An isoleucine in a surface loop, flanked by a glutamate on one side and an alanine and an arginine on the other, is the landmark of this site on a Bacillus restriction endonuclease. The design facing it is a helical minibinder of 77 residues.

Target sequence: MEQKIICFSACSSEAYKNFQESVEQPVSVNQLGKNIKVAIQEVDSSLDSVSIWAMRYSPKNQKLWEKIDEGDIALFYGNRKFISYGKIIKTLMCEQTAKNIFGDTIYKLLIIMEKNKAVDQKRDKLWNTFKYSEIARIQGMMIPNIKVQNELLQLHNNNISSLLNDLLEIKDNVG

Starting binder: GVEAVIRAFEAAFARAGDETEAQFEAMKTFEKQMKRLVREDPGVANTPAFRSALRRFLAKFDDEDFTEEDLLAPIVR

Backbone model:
């Protein structure tokens, strides 16, 4: 199955704070509950820390969350720009981790990623590529049109990192 | 008028549910129709009804960086 880019909004005060505390600042795997730790170790036993995001539970959000696949790239938007990205390694529902990390069991739709990479990039190229209107805003979770992503991925030799760099106008890969 | 445009947006946005493409199409239609209203009557942008429509649009989003000016500028441009 081909990887896809998924956008998440970190634009409210609460969302941005959660982003800073659990995505921008990685969480130690040893601080996580037994079920989460086991699930992460089954994917990659060498990981000491992960970035963790969550969606508030609702039937609507659960349907969106279920569209996430392992290997997909999470791309975070906040403060009028894209601010980080990372590879999603696991999704699972856990009330205990939601309470411990996000302070409320309602955040139980978890999205676990490799440690995210910080970026500071305008949305303009992505918006123009997908023909989004200037006033459009991400509401929670958004998957840019999959057919367009697949076409673009083919142009990038199936290299999702190359596609991502192009959409974000990242031209310098040297840190 | 303005009320008809915002009501149409609210209905379309509700019908879209969680479908991103339908949500974004509803937003695009709102922008186009508000631009049309301003072209037909530039003074409409200063009316309470117009500002109320912008606030009703904004209320659909939990985005503290998204302001009336972010809507108004592209619409009146």
């Amino acid at each position: 199955m081909e990887q896809k880019i998924i956008c998440f909004s970190a634009c409210s005060s609460e969302a941005y704070k959660n982003f800073q505390e659990s995505v921008e600042q990685p969480v130690s795997v040893n601080q996580l509950g037994k079920n989460i730790k086991v699930a992460i170790q089954e994917v990659d036993s060498s990981l000491d820390s992960v970035s963790i995001w969550a969606m508030r539970y609702s039937p609507k959000n659960q349907k969106l969350w279920e569209k996430i696949d392992e290997g997909d790239i999470a791309l975070f938007y906040g403060n009028r720009k894209f601010i980080s990205y990372g590879k999603i390694i696991k999704t699972l529902m856990c009330e205990q981790t939601a309470k411990n990390i996000f302070g409320d069991t309602i955040y139980k739709l978890l999205i676990i990623m490799e440690k995210n990479k910080a970026v500071d990039q305008k949305r303009d190229k992505l918006w123009n590529t997908f023909k989004y209107s200037e006033i459009a805003r991400i509401q929670g979770m958004m998957i840019p049109n999959i057919k367009v992503q697949n076409e673009l991925l083919q142009l990038h030799n199936n290299n999702i990192s190359s596609l991502l760099n192009d959409l974000l106008e990242i031209k310098d890969n040297v840190g | 008028g303005v009320e008809a445009v915002i009501r149409a947006f609210e209905a379309a946005f509700a019908r879209a549910g969680d479908e991103t493409e339908a949500q974004f199409e509803a937003m695009k239609t709102f922008e186009k129709q508000m631009k049309r209203l301003v072209r037909e009557d530039p003074g409409v942008a200063n009316t309470p009804a117009f500002r109320s429509a912008l606030r009703r649009f904004l209320a659909k989003f939990d985005d503290e960086d998204f302001t009336e000016e972010d809507l108004l500028a592209p619409i009146v441009r």

Every structure and outcome here comes from computational prediction, and none from a binding measurement.

In the starting complex, the landmark, I135, is surrounded by binder residues E31, F57, L71 and P74. The binder's F24 rests against target W127, Y132, A136, R137 and M142, while its loop from D63 to F66 runs past target C11, S13, R80 and R137. Each variant is made from the best design so far and compared with it.

The first variant, F to Y at position 57, is predicted to stabilize the complex. This helix 4 ring keeps its contact with target I135, and the added hydroxyl forms a hydrogen bond to that residue's backbone. Gaining a polar anchor while keeping the nonpolar contact is the likely benefit, even though binder F24 loses touch with target R137. Y57 is carried forward.

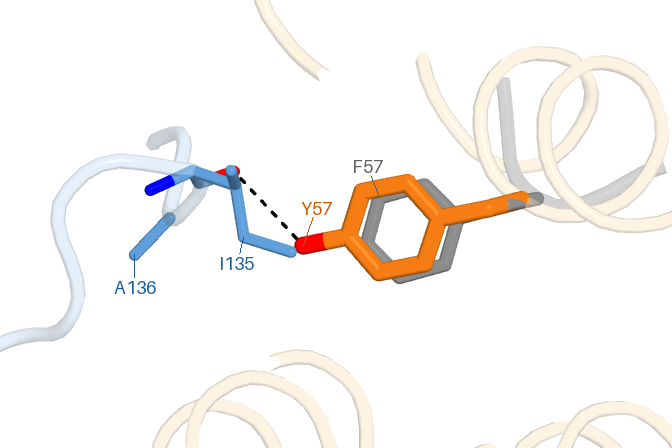
F to Y at position 57 beside target I135 and A136, with the old side chain in gray, the new one in orange and target residues in blue. In every panel, a dashed line is a polar contact in that particular model; the text follows the consensus of the predictions, so the two can differ.

Combining K to W at position 28, L to M at position 71 and R to K at position 77 makes predicted binding much weaker. Each new side chain keeps its predecessor's partner: W28 meets target S133, M71 meets I135, and K77 forms the salt bridge with E134. Binder P74 loses contact with I135, but the contacts do little to explain so large a drop. The mutations are discarded.

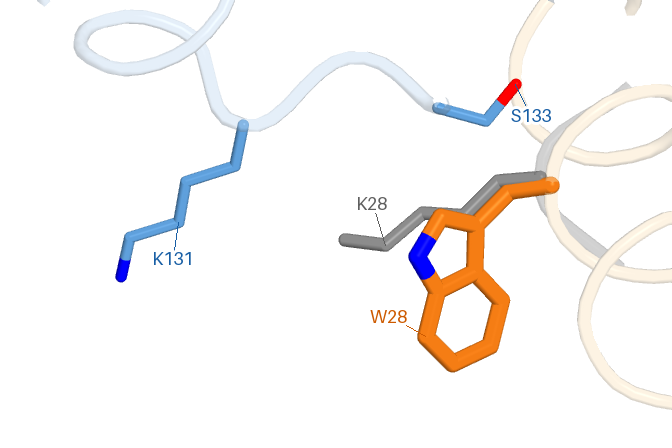
K to W at position 28, with target K131 and S133.

With D to E at position 63, F to W at position 66 and R to E at position 77, the modelled interaction gets weaker. In the binder's loop, E63 keeps a salt bridge to target R137 and adds a hydrogen bond to S9, while the larger W66 spreads from R137 onto R80 and I135. However, the charge reversal at the binder's last residue removes its salt bridge with target E134, and binder D65 loses a backbone hydrogen bond to R80. These losses may outweigh the gains, and the set is dropped.

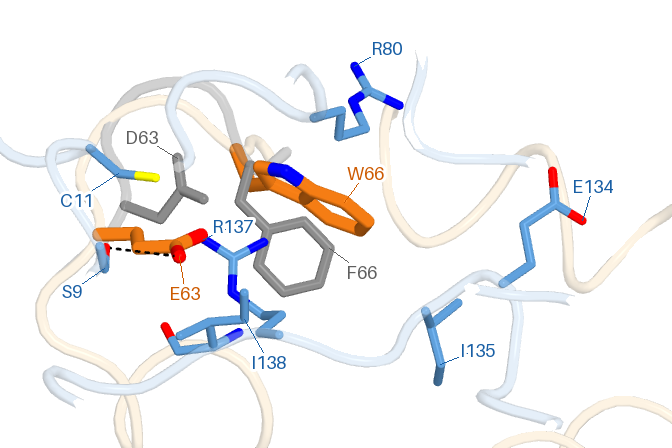
D to E at position 63 and F to W at position 66, among target residues including S9, C11, R80, I135 and R137.

The combination of K to Y at position 60, D to E at position 62 and P to L at position 74 is predicted to be beneficial. Y60 in helix 4 preserves a backbone hydrogen bond to target Q139, and L74 in helix 5 lies against E134 and I135 as the proline did. Loop position 62, which only grazed target C11 and S12, now makes a backbone-to-backbone hydrogen bond with S12, and binder F13 regains contact with Q139. A better-seated loop could explain the gain, though no mutation is tested alone. All three are kept.

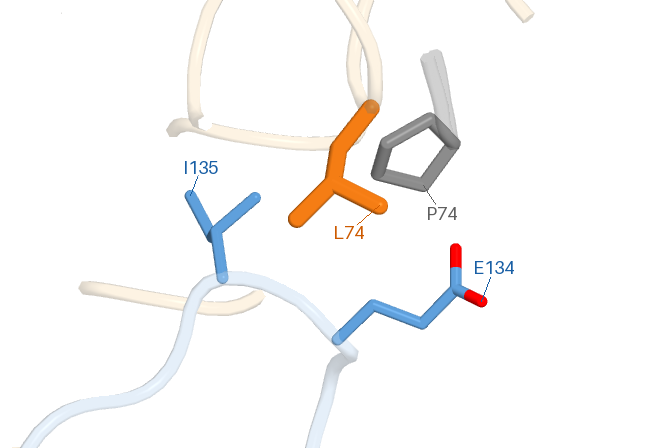
P to L at position 74, with target E134 and I135.

On its own, E to Y at position 31 is predicted to be neutral. The helix 2 glutamate hydrogen bonds to target S133 but sits near the like charge of E134. Tyrosine removes that repulsion, hydrogen bonds to E134 and retains contact with I135, while giving up the bond to S133. The exchange appears to be even, and E31 stays.

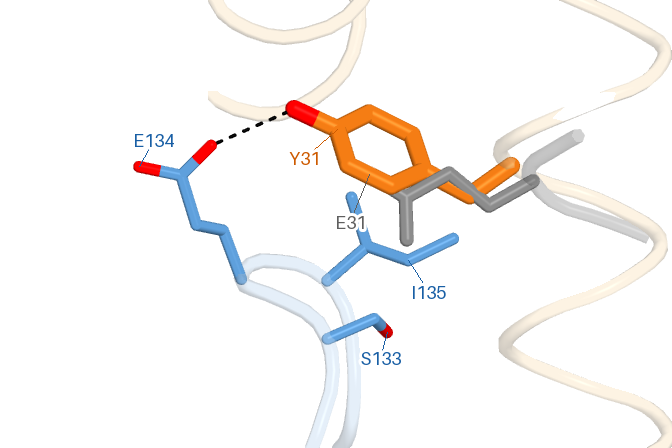
E to Y at position 31, with target S133, E134 and I135.

The conservative mutation D to E at position 70 is predicted to destabilize the complex severely. The salt bridge from helix 5 to target R80 survives, but binder E62 and E64 lose their backbone pairing with target S12 and C11, and F13 leaves Q139. Binder D63 and D65 find new hydrogen bonds to R137 and Y77. The extra methylene seems to shift the neighbouring loop into a less favorable position, so the aspartate is retained.

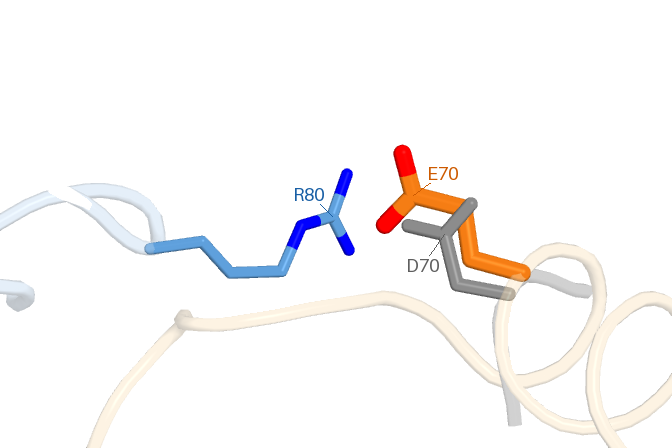
D to E at position 70, with target R80.

Predicted binding is also far weaker with E to L at position 21 and E to L at position 64. In helix 2, L21 hardly reaches target N145, which the glutamate lay against. In the loop, L64 still touches target S12 and S13 but loses the hydrogen bonds E64 made to S13 and to the backbone of C11. Both mutations put nonpolar side chains beside polar partners, and either could be responsible. Neither is kept.

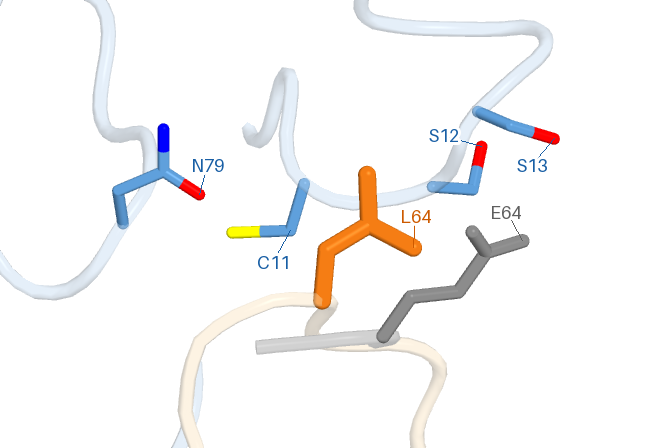
E to L at position 64, with target C11, S12, S13 and N79.

The next variant carries F to Y at position 13, D to N at position 18, E to Y at position 31 and D to N at position 65, and its modelled interaction gets much weaker. Y13 in helix 1 largely withdraws from target Q139. In the loops, N18 trades a backbone hydrogen bond with target K67 for a bond to the backbone of target K60, and N65 loses the bond to the backbone of N79. Y31 behaves as it did alone, which points toward the other mutations. Removing negative charges near the target's lysines and R80 may contribute. The variant is set aside.

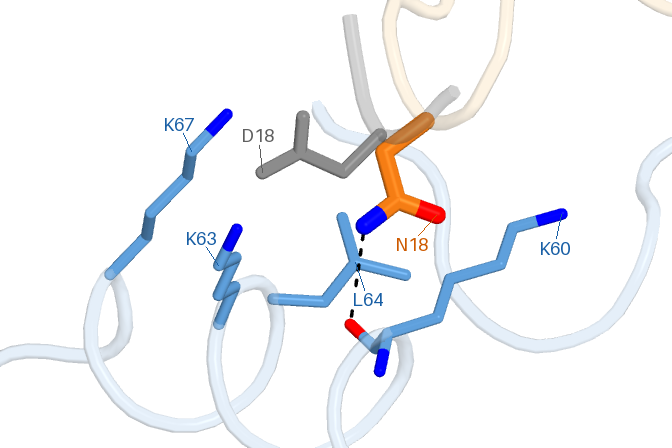
D to N at position 18, with target K60, K63, L64 and K67.

Together, F to Q at position 13 and K to E at position 28 make predicted binding stronger. Q13 replaces a ring's contact with target Q139 by a hydrogen bond, a natural match between amides, while E28 in helix 2 mostly lets go of S133. Binder M27 now reaches Q139 and F66 reaches I135, although Y60 loses its bond to Q139 and D63 its salt bridge to R137. The new hydrogen bond is a plausible contributor, but the credit belongs to the pair, and both are carried forward.

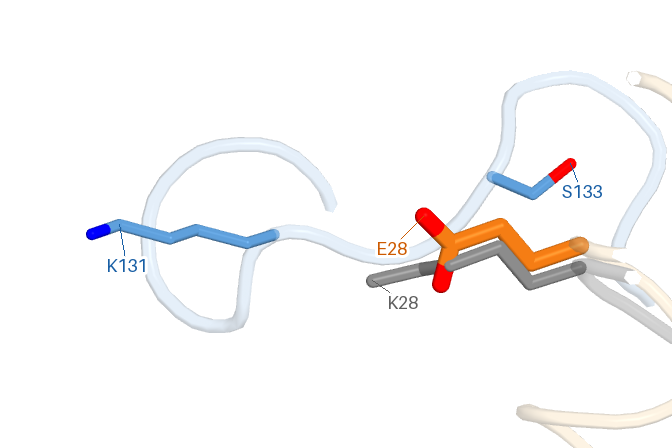
K to E at position 28, with target K131 and S133.

The reversion Y to F at position 57 is predicted to be deleterious. The ring still meets target I135, but the hydrogen bond to its backbone disappears, and binder F30 and E31 lose contacts with I135 and S133 respectively. With the first variant, this shows the hydroxyl is favored in two different backgrounds. Y57 stays.

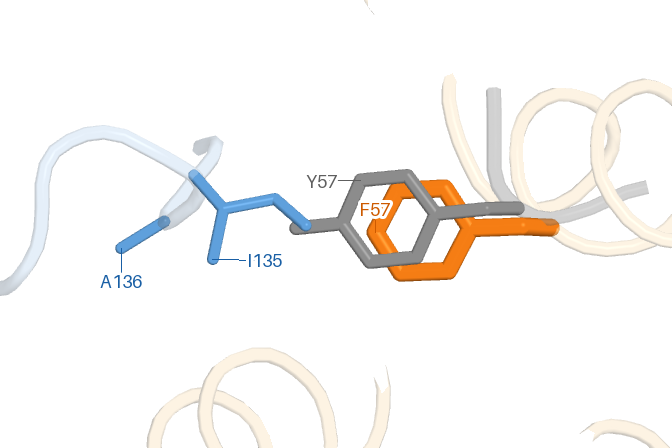
Y to F at position 57, with target I135 and A136.

Three helix 2 mutations, E to Q at position 21, M to S at position 27 and K to E at position 32, are predicted to destabilize the complex. Q21 lacks the glutamate's hydrogen bond to target N145, and the short S27 touches A136 but no longer Q139. Position 32 has no lasting contact in either form. The losses at 21 and 27 are the likelier causes, and none of the three is adopted.

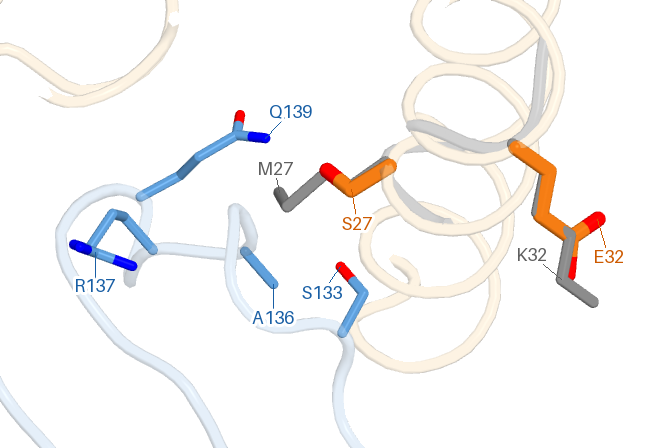
M to S at position 27 and K to E at position 32, with target S133, A136, R137 and Q139.

For Q to M at position 13, E to Q at position 21 and F to N at position 24, the modelled interaction gets far weaker. M13 and Q21 give up the hydrogen bonds to target Q139 and N145. Where F24 covered target W127, Y132, A136 and M142, the small polar N24 reaches only Y132. Uncovering this hydrophobic patch is probably costly, although that mutation is not isolated. The best design so far stands.

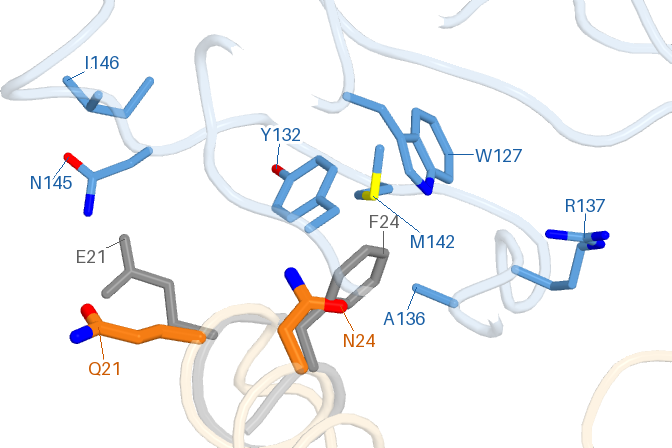
F to N at position 24 and E to Q at position 21, among target residues including W127, Y132, A136, M142 and N145.

Pairing F to T at position 61 with D to M at position 63 is predicted to be strongly deleterious. T61 in helix 4 keeps contact with target R137 but loses Q139. M63 extends beyond target C11 to Y77, R137 and I138, yet binder E62 and E64 lose their backbone pairing with S12 and C11. As with the mutation at position 70, the added contacts seem to come at the expense of the loop's placement. The pair is discarded.

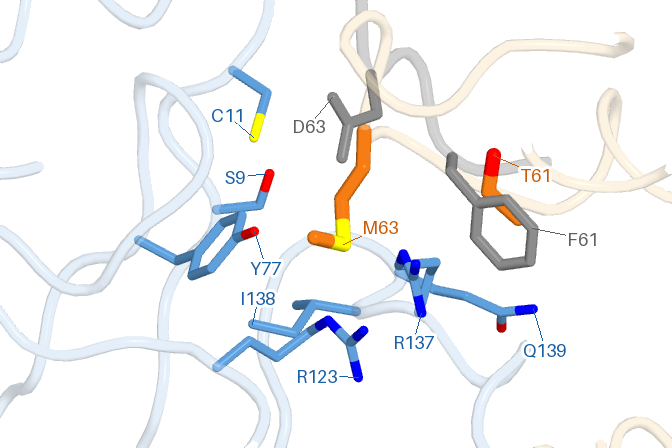
F to T at position 61 and D to M at position 63, among target residues including C11, Y77, R137, I138 and Q139.

Predicted binding is weaker with Q to I at position 23 and D to N at position 63. The helix 2 glutamine only brushed target K60 and Q139, and the isoleucine has no persistent partner. N63 touches C11 as the aspartate did, but offers no charge to nearby R137. Binder Q13 and M27 both lose hold of Q139, so the cost may be indirect. Neither mutation is kept.

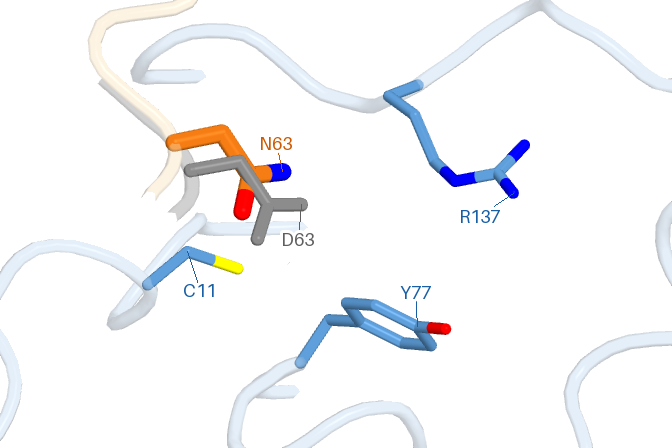
D to N at position 63, with target C11, Y77 and R137.

The set of D to T at position 18, E to A at position 28, E to Y at position 31 and E to P at position 64 is predicted to stabilize the complex. T18 stays against target K60 and L64 and adds a hydrogen bond to K67. A28 remains marginal to S133, and Y31 again bonds to E134. Elsewhere, binder E21, F24 and Y60 gain contact with target Y132, R137 and Q139 respectively. P64 abandons the glutamate's hydrogen bonds to C11 and S13, so those bonds are evidently dispensable here and may not explain the earlier result with leucine. Proline might compensate by stiffening the loop, but no single mutation can be credited. All four are kept.

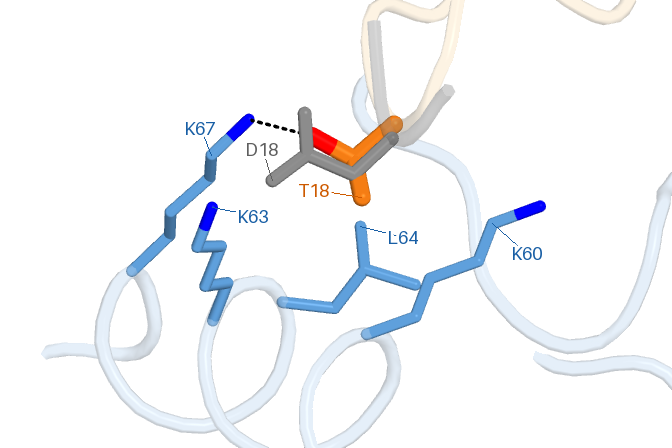
D to T at position 18, with target K60, K63, L64 and K67.

This variant is the best overall, with a confidently modelled interface and far stronger predicted binding than the starting design.

Final binder: GVEAVIRAFEAAQARAGTETEAQFEAMATFYKQMKRLVREDPGVANTPAFRSALRRYLAYFEDPDFTEEDLLALIVR

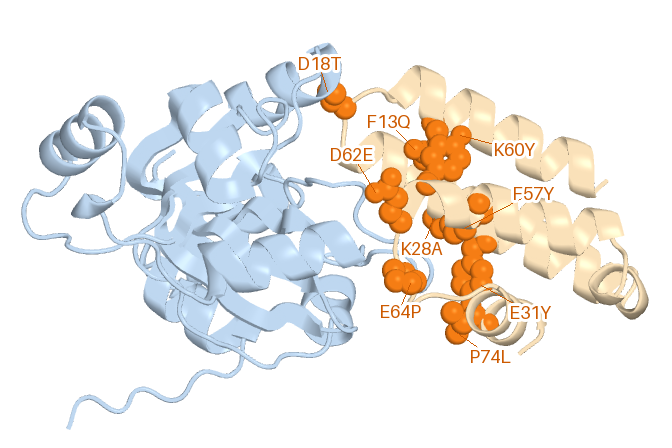
The whole final complex, with the target in pale blue, the binder in pale orange and side chains that differ from the start as orange spheres.

The predictions favor a binder that encloses target I135 with aromatic and aliphatic side chains, here Y31, Y57, F66, L71 and L74. The best-supported choice is tyrosine at 57, whose hydroxyl reaches the I135 backbone. Tyrosine at 31 is neutral on its own. Evidence from combined mutations also favors large nonpolar residues along the rest of that target segment: F24 over W127, Y132 and M142, M27 on A136 and Q139, and F61 against R137 and Q139.

Around this core, the preferred designs supply matched polar partners: binder Q13 for target Q139, T18 and E19 for K67, E21 for Y132 and N145, and R77 for E134. They also keep the backbone of binder position 62 paired with target S12.

The models argue against lengthening D70, removing the hydroxyl of Y57 and, less directly, shrinking the nonpolar core residues. Every variant that replaces E21, D63 or R77 also has weaker predicted binding, though always alongside other mutations. Extra contacts or a preserved salt bridge do not ensure a predicted gain, particularly when the binder's loop loses its backbone pairing with S12.